A helical minibinder meets an MSMEG_0570 family protein

The starting design is an 85-residue minibinder that lays its first and third helices against an MSMEG_0570 family protein from an unclassified Picosynechococcus.

Target sequence, possibly one domain of the protein: MPAVTFDIVWPDGSQDQFYSPSTVVHDYFQAGQYYGLTDFVHRSQTALTLASKRVEQRYGRPCSLALKQLQYIEQKANKFTDQPKAQVRILADDTEFD

Starting binder: HEEEEEEEEELYNARIVMMMIEEAYEMIRKIRRGNPDPARMAASIRRMRAYVRRIANSDMKLLQFLIAELKELLDEVEERLAAAA

The two are predicted to dock like this:
Amino acid sequence: MPAVTFDIVWPDGSQDQFYSPSTVVHDYFQAGQYYGLTDFVHRSQTALTLASKRVEQRYGRPCSLALKQLQYIEQKANKFTDQPKAQVRILADDTEFD
Amino acid sequence: HEEEEEEEEELYNARIVMMMIEEAYEMIRKIRRGNPDPARMAASIRRMRAYVRRIANSDMKLLQFLIAELKELLDEVEERLAAAA
């Protein structure tokens, strides 16, 4: 039911928007917070995998988009692996974090 | 400004498609539990596909991902309805 989006800024300043079929991602990311690149990827893996599992448990079908987005996150993060101090920022959205 | 209005419309459309995705998941759940409603579900699917066609030309990456996911889900609902018949 409560599907959400979360928006991020990559180390090069580019932005991406992601969908989650579950608010569980709010347990792993705080609005406005910076995360180290490796930490961000690990949190994304855990959060999106759990979100897809919750959808599967409730409806009988996993969320393919959550898993596709995780692949995209992993692939794009590889562009920054030569920057050990690279960070990703979670953008604030007043309507999502009320 | 025209760019801001288009972005707001695309965000509104993304929220609508997210609601449709949830509706499609609920159809799958109902079919799994033995409660298909083929006529009502087919009508809903037609309405959702028509909406998606009207907004398909967006450059917003998130919206295009959501549209693709909805299309996959609607195909799956139709497959499950046919298998349940």

The binder's Met18, Leu62 and Leu66 rest on the target's strands, while its Tyr25, Ile28, Glu69, Glu72, Leu73 and Glu76 surround the target's loop residue Arg61. Structures and binding effects here are a prediction model's plausible guesses, not measurements. Each round alters the incumbent, the best binder so far.

Round one makes the replacements E22L and E69I. Glu22 hydrogen-bonds to the backbone of target Met1; Glu69 does so to target Leu65 and forms a salt bridge with Arg61. Predicted affinity is far lower, and the model cannot place the binder reliably. Neither hydrocarbon side chain can supply those polar bonds, a likely cause.

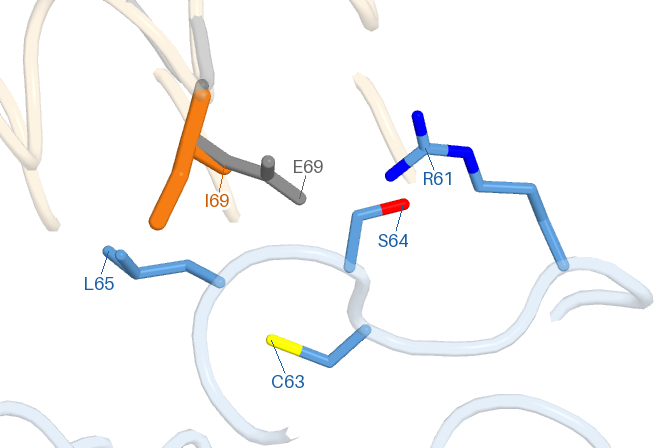
E69I overlaid on the incumbent's pose near target Arg61, Ser64 and Leu65, with the old side chain gray, the new one orange and the target blue. In every panel, a dashed line is a polar contact in that particular model; the text follows the consensus of the predictions, so the two can differ.

Round two tries E26P, L62M and E76I. Glu26 grazes target Tyr59, Leu62 rests on target Gln17, and Glu76 pairs with Arg61. The predicted loss is large and the pose uncertain. Proline may disrupt the first helix, and isoleucine cannot form a salt bridge.

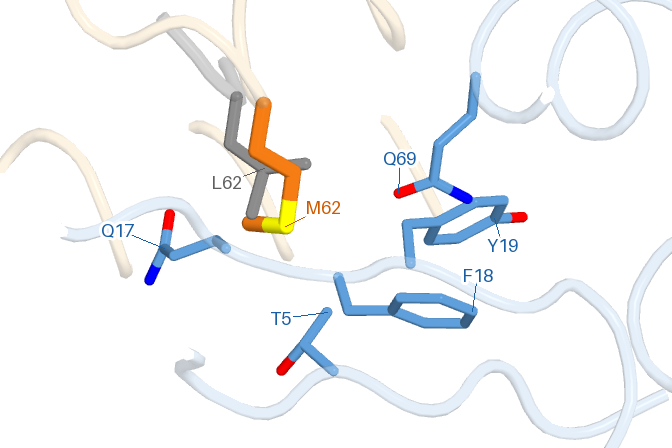
L62M beside target Thr5, Gln17 and Tyr19.

Next come R32N, M60R and E76L. Arg32 lies against target Gly60, Met60 skims target Gln17, and Glu76 bridges to Arg61. This is predicted to impair binding severely, leaving no dependable pose. The missing acid is again a suspect.

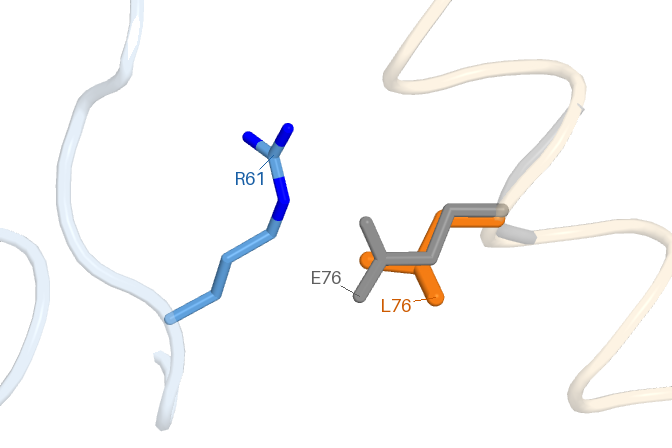
E76L and target Arg61.

Round four pairs R15K, at a residue that just reaches target Thr95, with E76Q, at Arg61's partner. Predicted affinity is much lower and the placement unreliable. Glutamine keeps glutamate's shape without its charge, suggesting that charge matters here, though R15K could contribute.

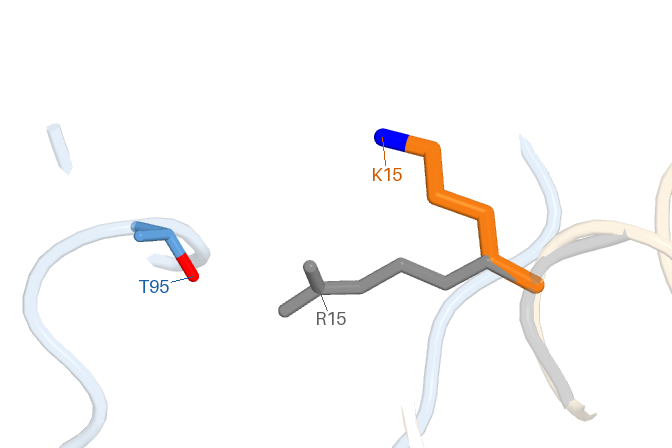
R15K overlaid on the incumbent's pose near target Thr95.

Round five brings E22H, Y25H and R29G. Glu22 contacts target Met1, and Arg29 leans on target Tyr59. Tyr25 nestles among the target's Val55, Tyr59 and Arg61, hydrogen-bonding to Arg61 and the Pro62 backbone. A large predicted loss follows, with no trustworthy pose. Histidine probably lacks tyrosine's reach, and glycine tends to loosen helices.

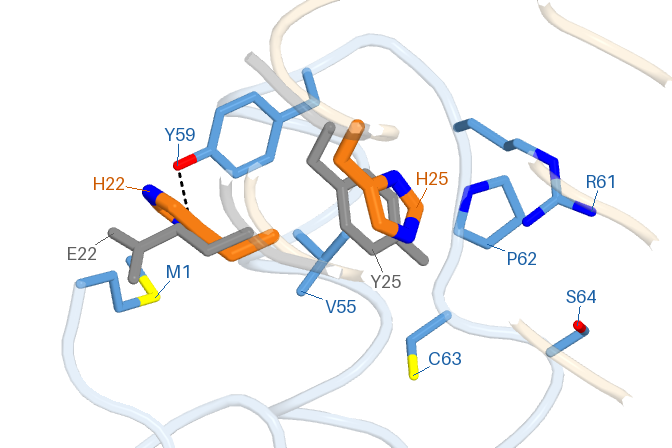
Y25H and E22H near target Met1, Val55, Tyr59 and Arg61.

In round six, K61Y and L73S replace a lysine paired with target Asp16 and a leucine resting on target Arg61. Predicted affinity is far lower. Tyr61 only brushes target Tyr72, and Ser73 hydrogen-bonds to Arg61, while the binder's Tyr25 loses its hydrogen bonds. New contacts, including some elsewhere, apparently cannot repay the lost salt bridge and packing.

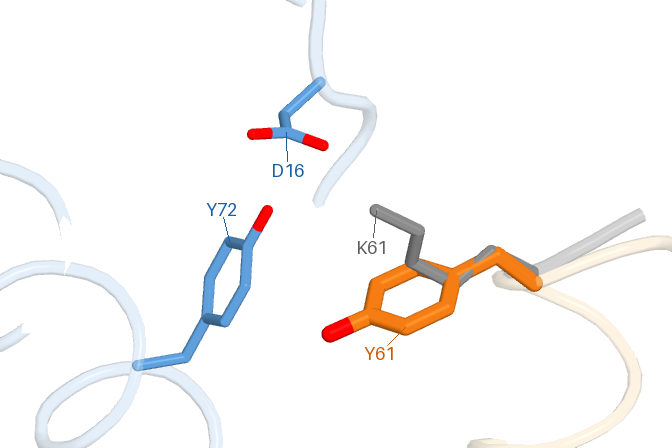
K61Y with target Asp16 and Tyr72.

Round seven combines F65L, E72D and E76M. Phe65 sits on target Leu65, both glutamates bridge to Arg61, and Glu72 also pairs with target Lys68. The set is predicted to impair binding sharply. The binder's Leu65 and Asp72 hardly reach the target, and Met76 lies against Arg61 without a charge. The vanished salt bridges are a likely cost.

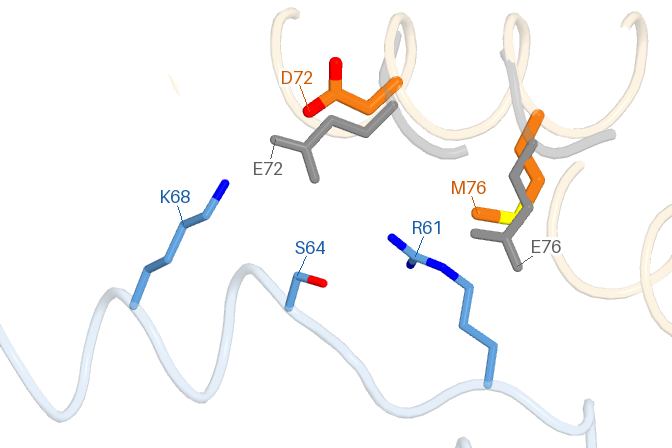
E72D and E76M facing target Arg61, Ser64 and Lys68.

Round eight introduces R32W, L66K and R80K. Arg32 contacts target Gly60, Arg80 grazes it, and Leu66 covers target Tyr19. The predicted loss is large, and no convincing pose emerges. Lysine may bury a charge where leucine offered a greasy surface.

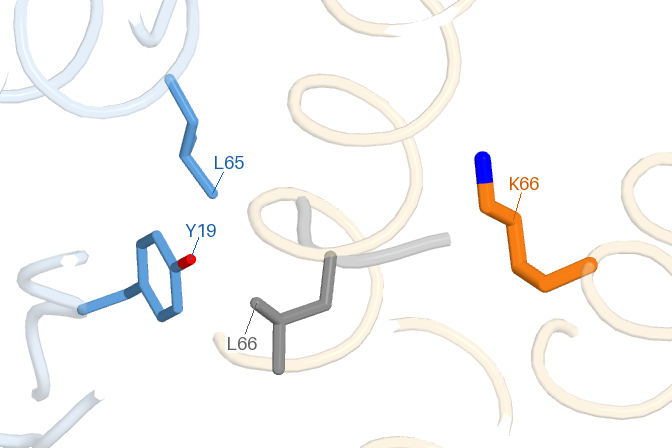
L66K overlaid on the incumbent's pose near target Tyr19 and Leu65.

Round nine tests L11Q, R29A and F65M. Leu11 skims target Gln17, Arg29 rests on target Tyr59 near the likewise positive Arg58, and Phe65 meets target Leu65. Predicted affinity is higher, making this the incumbent. Ala29 still contacts Tyr59, while Gln11 and Met65 touch the target lightly. The binder's Glu22 now hydrogen-bonds to Tyr59, and its Glu69 to Ser64 instead of the Leu65 backbone. Relief of charge repulsion is plausible, but no replacement was tested alone.

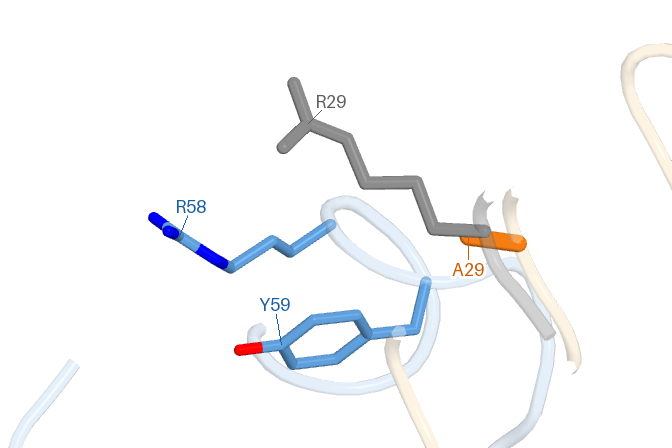
R29A beside target Arg58 and Tyr59.

Round ten applies M65A, E69D and E76K. Met65 brushes the target's Gln17, Leu65 and Gln69, and both glutamates pair with Arg61. This is predicted to impair binding greatly, and the pose becomes uncertain. Lysine would confront Arg61 with a like charge, and aspartate may fall short at position 69.

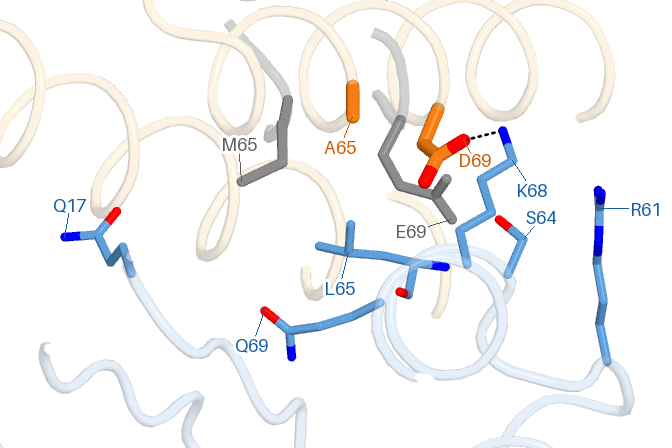
E69D and M65A near target Arg61, Ser64 and Leu65.

Round eleven makes R32H, L62V and M65Y, at residues touching target Gly60, Gln17 and Leu65 respectively. Predicted affinity is much lower. His32 has no stable contact, Val62 still meets Gln17, and Tyr65 touches only lightly. Losing Gly60 may matter, though the contacts hardly explain so large a drop.

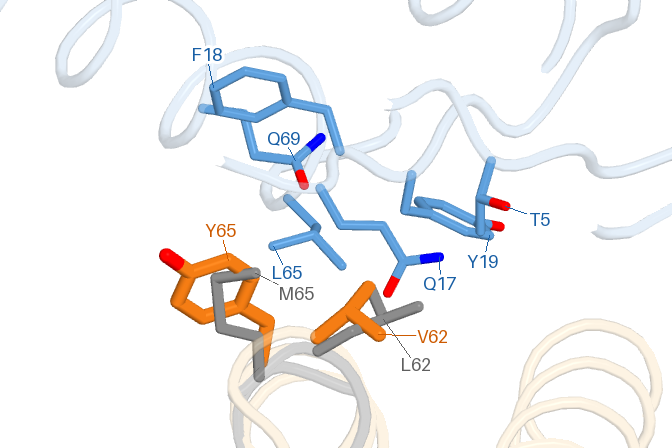
L62V and M65Y opposite target Gln17, Tyr19 and Leu65.

Round twelve brings M18R, I28V and A29V. Met18 lies on target Ala3 and Tyr19, Ile28 on Arg61, and Ala29 on Tyr59. The result is a large predicted loss. Arg18 and Val29 keep those partners, but Val28 no longer reaches Arg61. That gap, or a charge on a largely nonpolar patch, could be responsible.

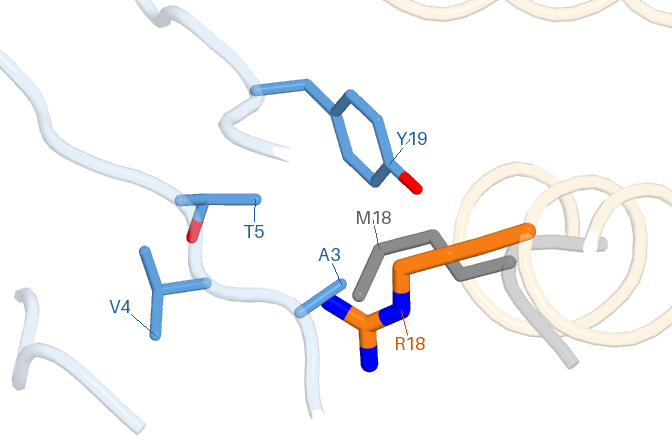
M18R against target Ala3, Val4, Thr5 and Tyr19.

Round thirteen tries E22Q, I28L and E72M. Glu22 hydrogen-bonds to target Tyr59, Ile28 contacts Arg61, and Glu72 pairs with target Lys68. Predicted affinity is lower. Gln22 bonds to the target's Met1 backbone instead, while Leu28 and Met72 make only glancing contact. Looser packing and the missing salt bridge probably both count.

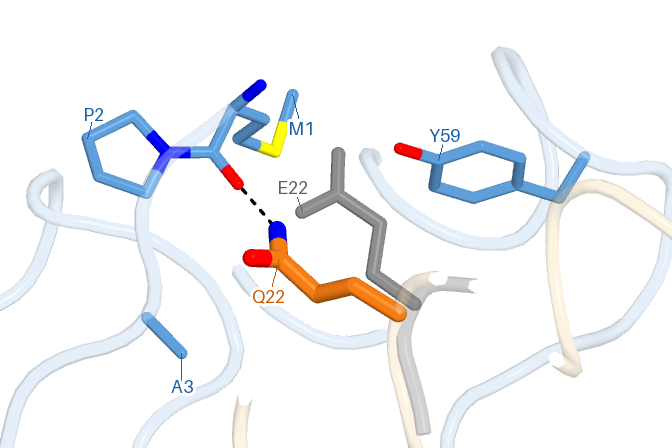
E22Q near target Met1 and Tyr59.

Round fourteen combines E22K, L66N and L73Y, at residues contacting target Tyr59, Tyr19 and Arg61 respectively. A steep predicted loss leaves the binder without a reliable placement. Asparagine may be too polar to cover Tyr19, and tyrosine could crowd Arg61.

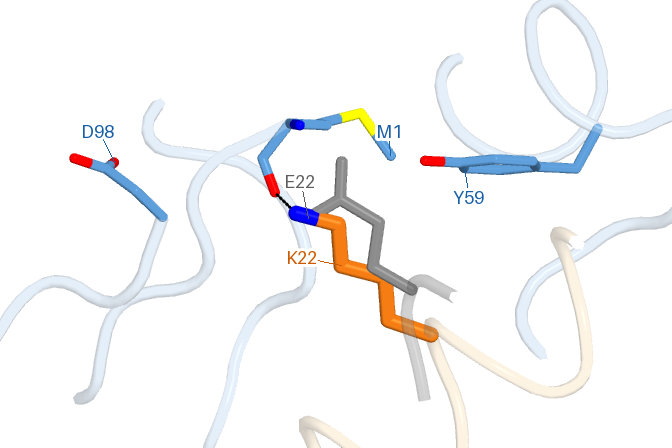
E22K with target Met1, Tyr59 and Asp98.

Round fifteen pairs M60S with E76D. Met60 grazes target Gln17, and Glu76 both lies against Arg61 and bridges to it. The pair is predicted to improve binding and becomes the incumbent. Ser60 makes no lasting contact, and Asp76 keeps the salt bridge. The binder's Glu69 regains its bond to the Leu65 backbone, though hydrogen bonds to the target's Tyr59, Arg61 and Ser64 disappear. Retaining the acid probably makes the change tolerable; the contacts do not explain the gain.

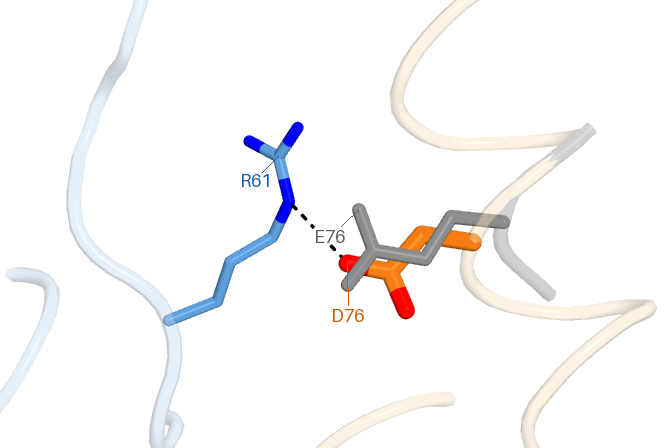
E76D and target Arg61.

Round sixteen tests R32Q, L62F and M65F. Arg32 rests on target Gly60, Leu62 on Thr5 and Gln17, and Met65 now sits on Leu65. Predicted affinity is lower. Phe62 extends to target Phe18 and Tyr19, and Phe65 keeps Leu65, but Gln32 scarcely touches and the binder's Met18 loses target Val4. The bulkier rings may nudge their neighbors out of position.

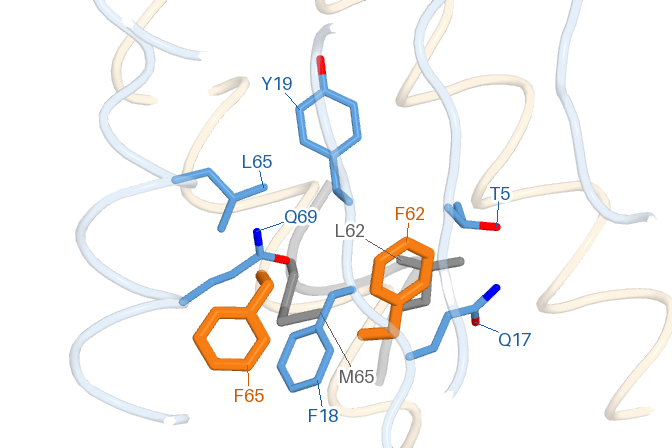
L62F and M65F opposite target Gln17, Phe18, Tyr19 and Leu65.

The best design overall comes from round fifteen and carries L11Q, R29A, M60S, F65M and E76D. Its interface is confidently modelled, and its predicted affinity is higher than the starting design's.

Final binder: HEEEEEEEEEQYNARIVMMMIEEAYEMIAKIRRGNPDPARMAASIRRMRAYVRRIANSDSKLLQMLIAELKELLDDVEERLAAAA

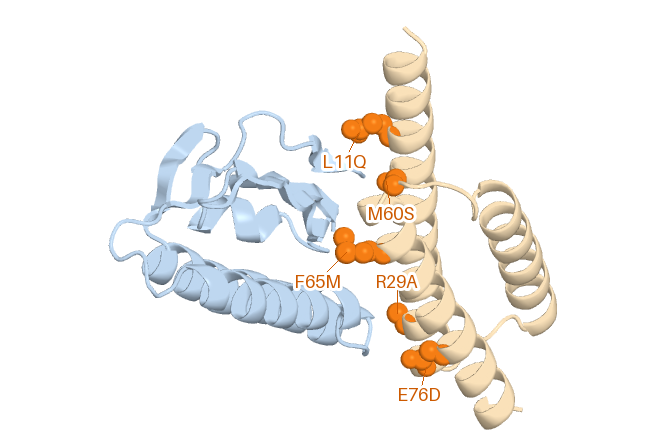
The final complex, with the target pale blue, the binder pale orange and side chains that differ from the start as orange spheres.

For this target, the predictions favor acids around Arg61 and Lys68: binder Glu69, Glu72 and Asp76, with Tyr25, Ile28 and Leu73 packed around the arginine. They favor nonpolar Met18, Leu62 and Leu66 over the strands, and Met65 against target Leu65. Binder Lys61 suits target Asp16, Arg32 covers Gly60, and a small, neutral Ala29 fits against Tyr59. Keeping Glu22 also looks prudent.

Because replacements always came in groups, these preferences are inferences. The predictions argue most consistently against giving up the negative charge at binder position 76. They also discourage polar side chains on the strand patch, proline or glycine in the first helix, and extra bulk added merely to touch more of the target.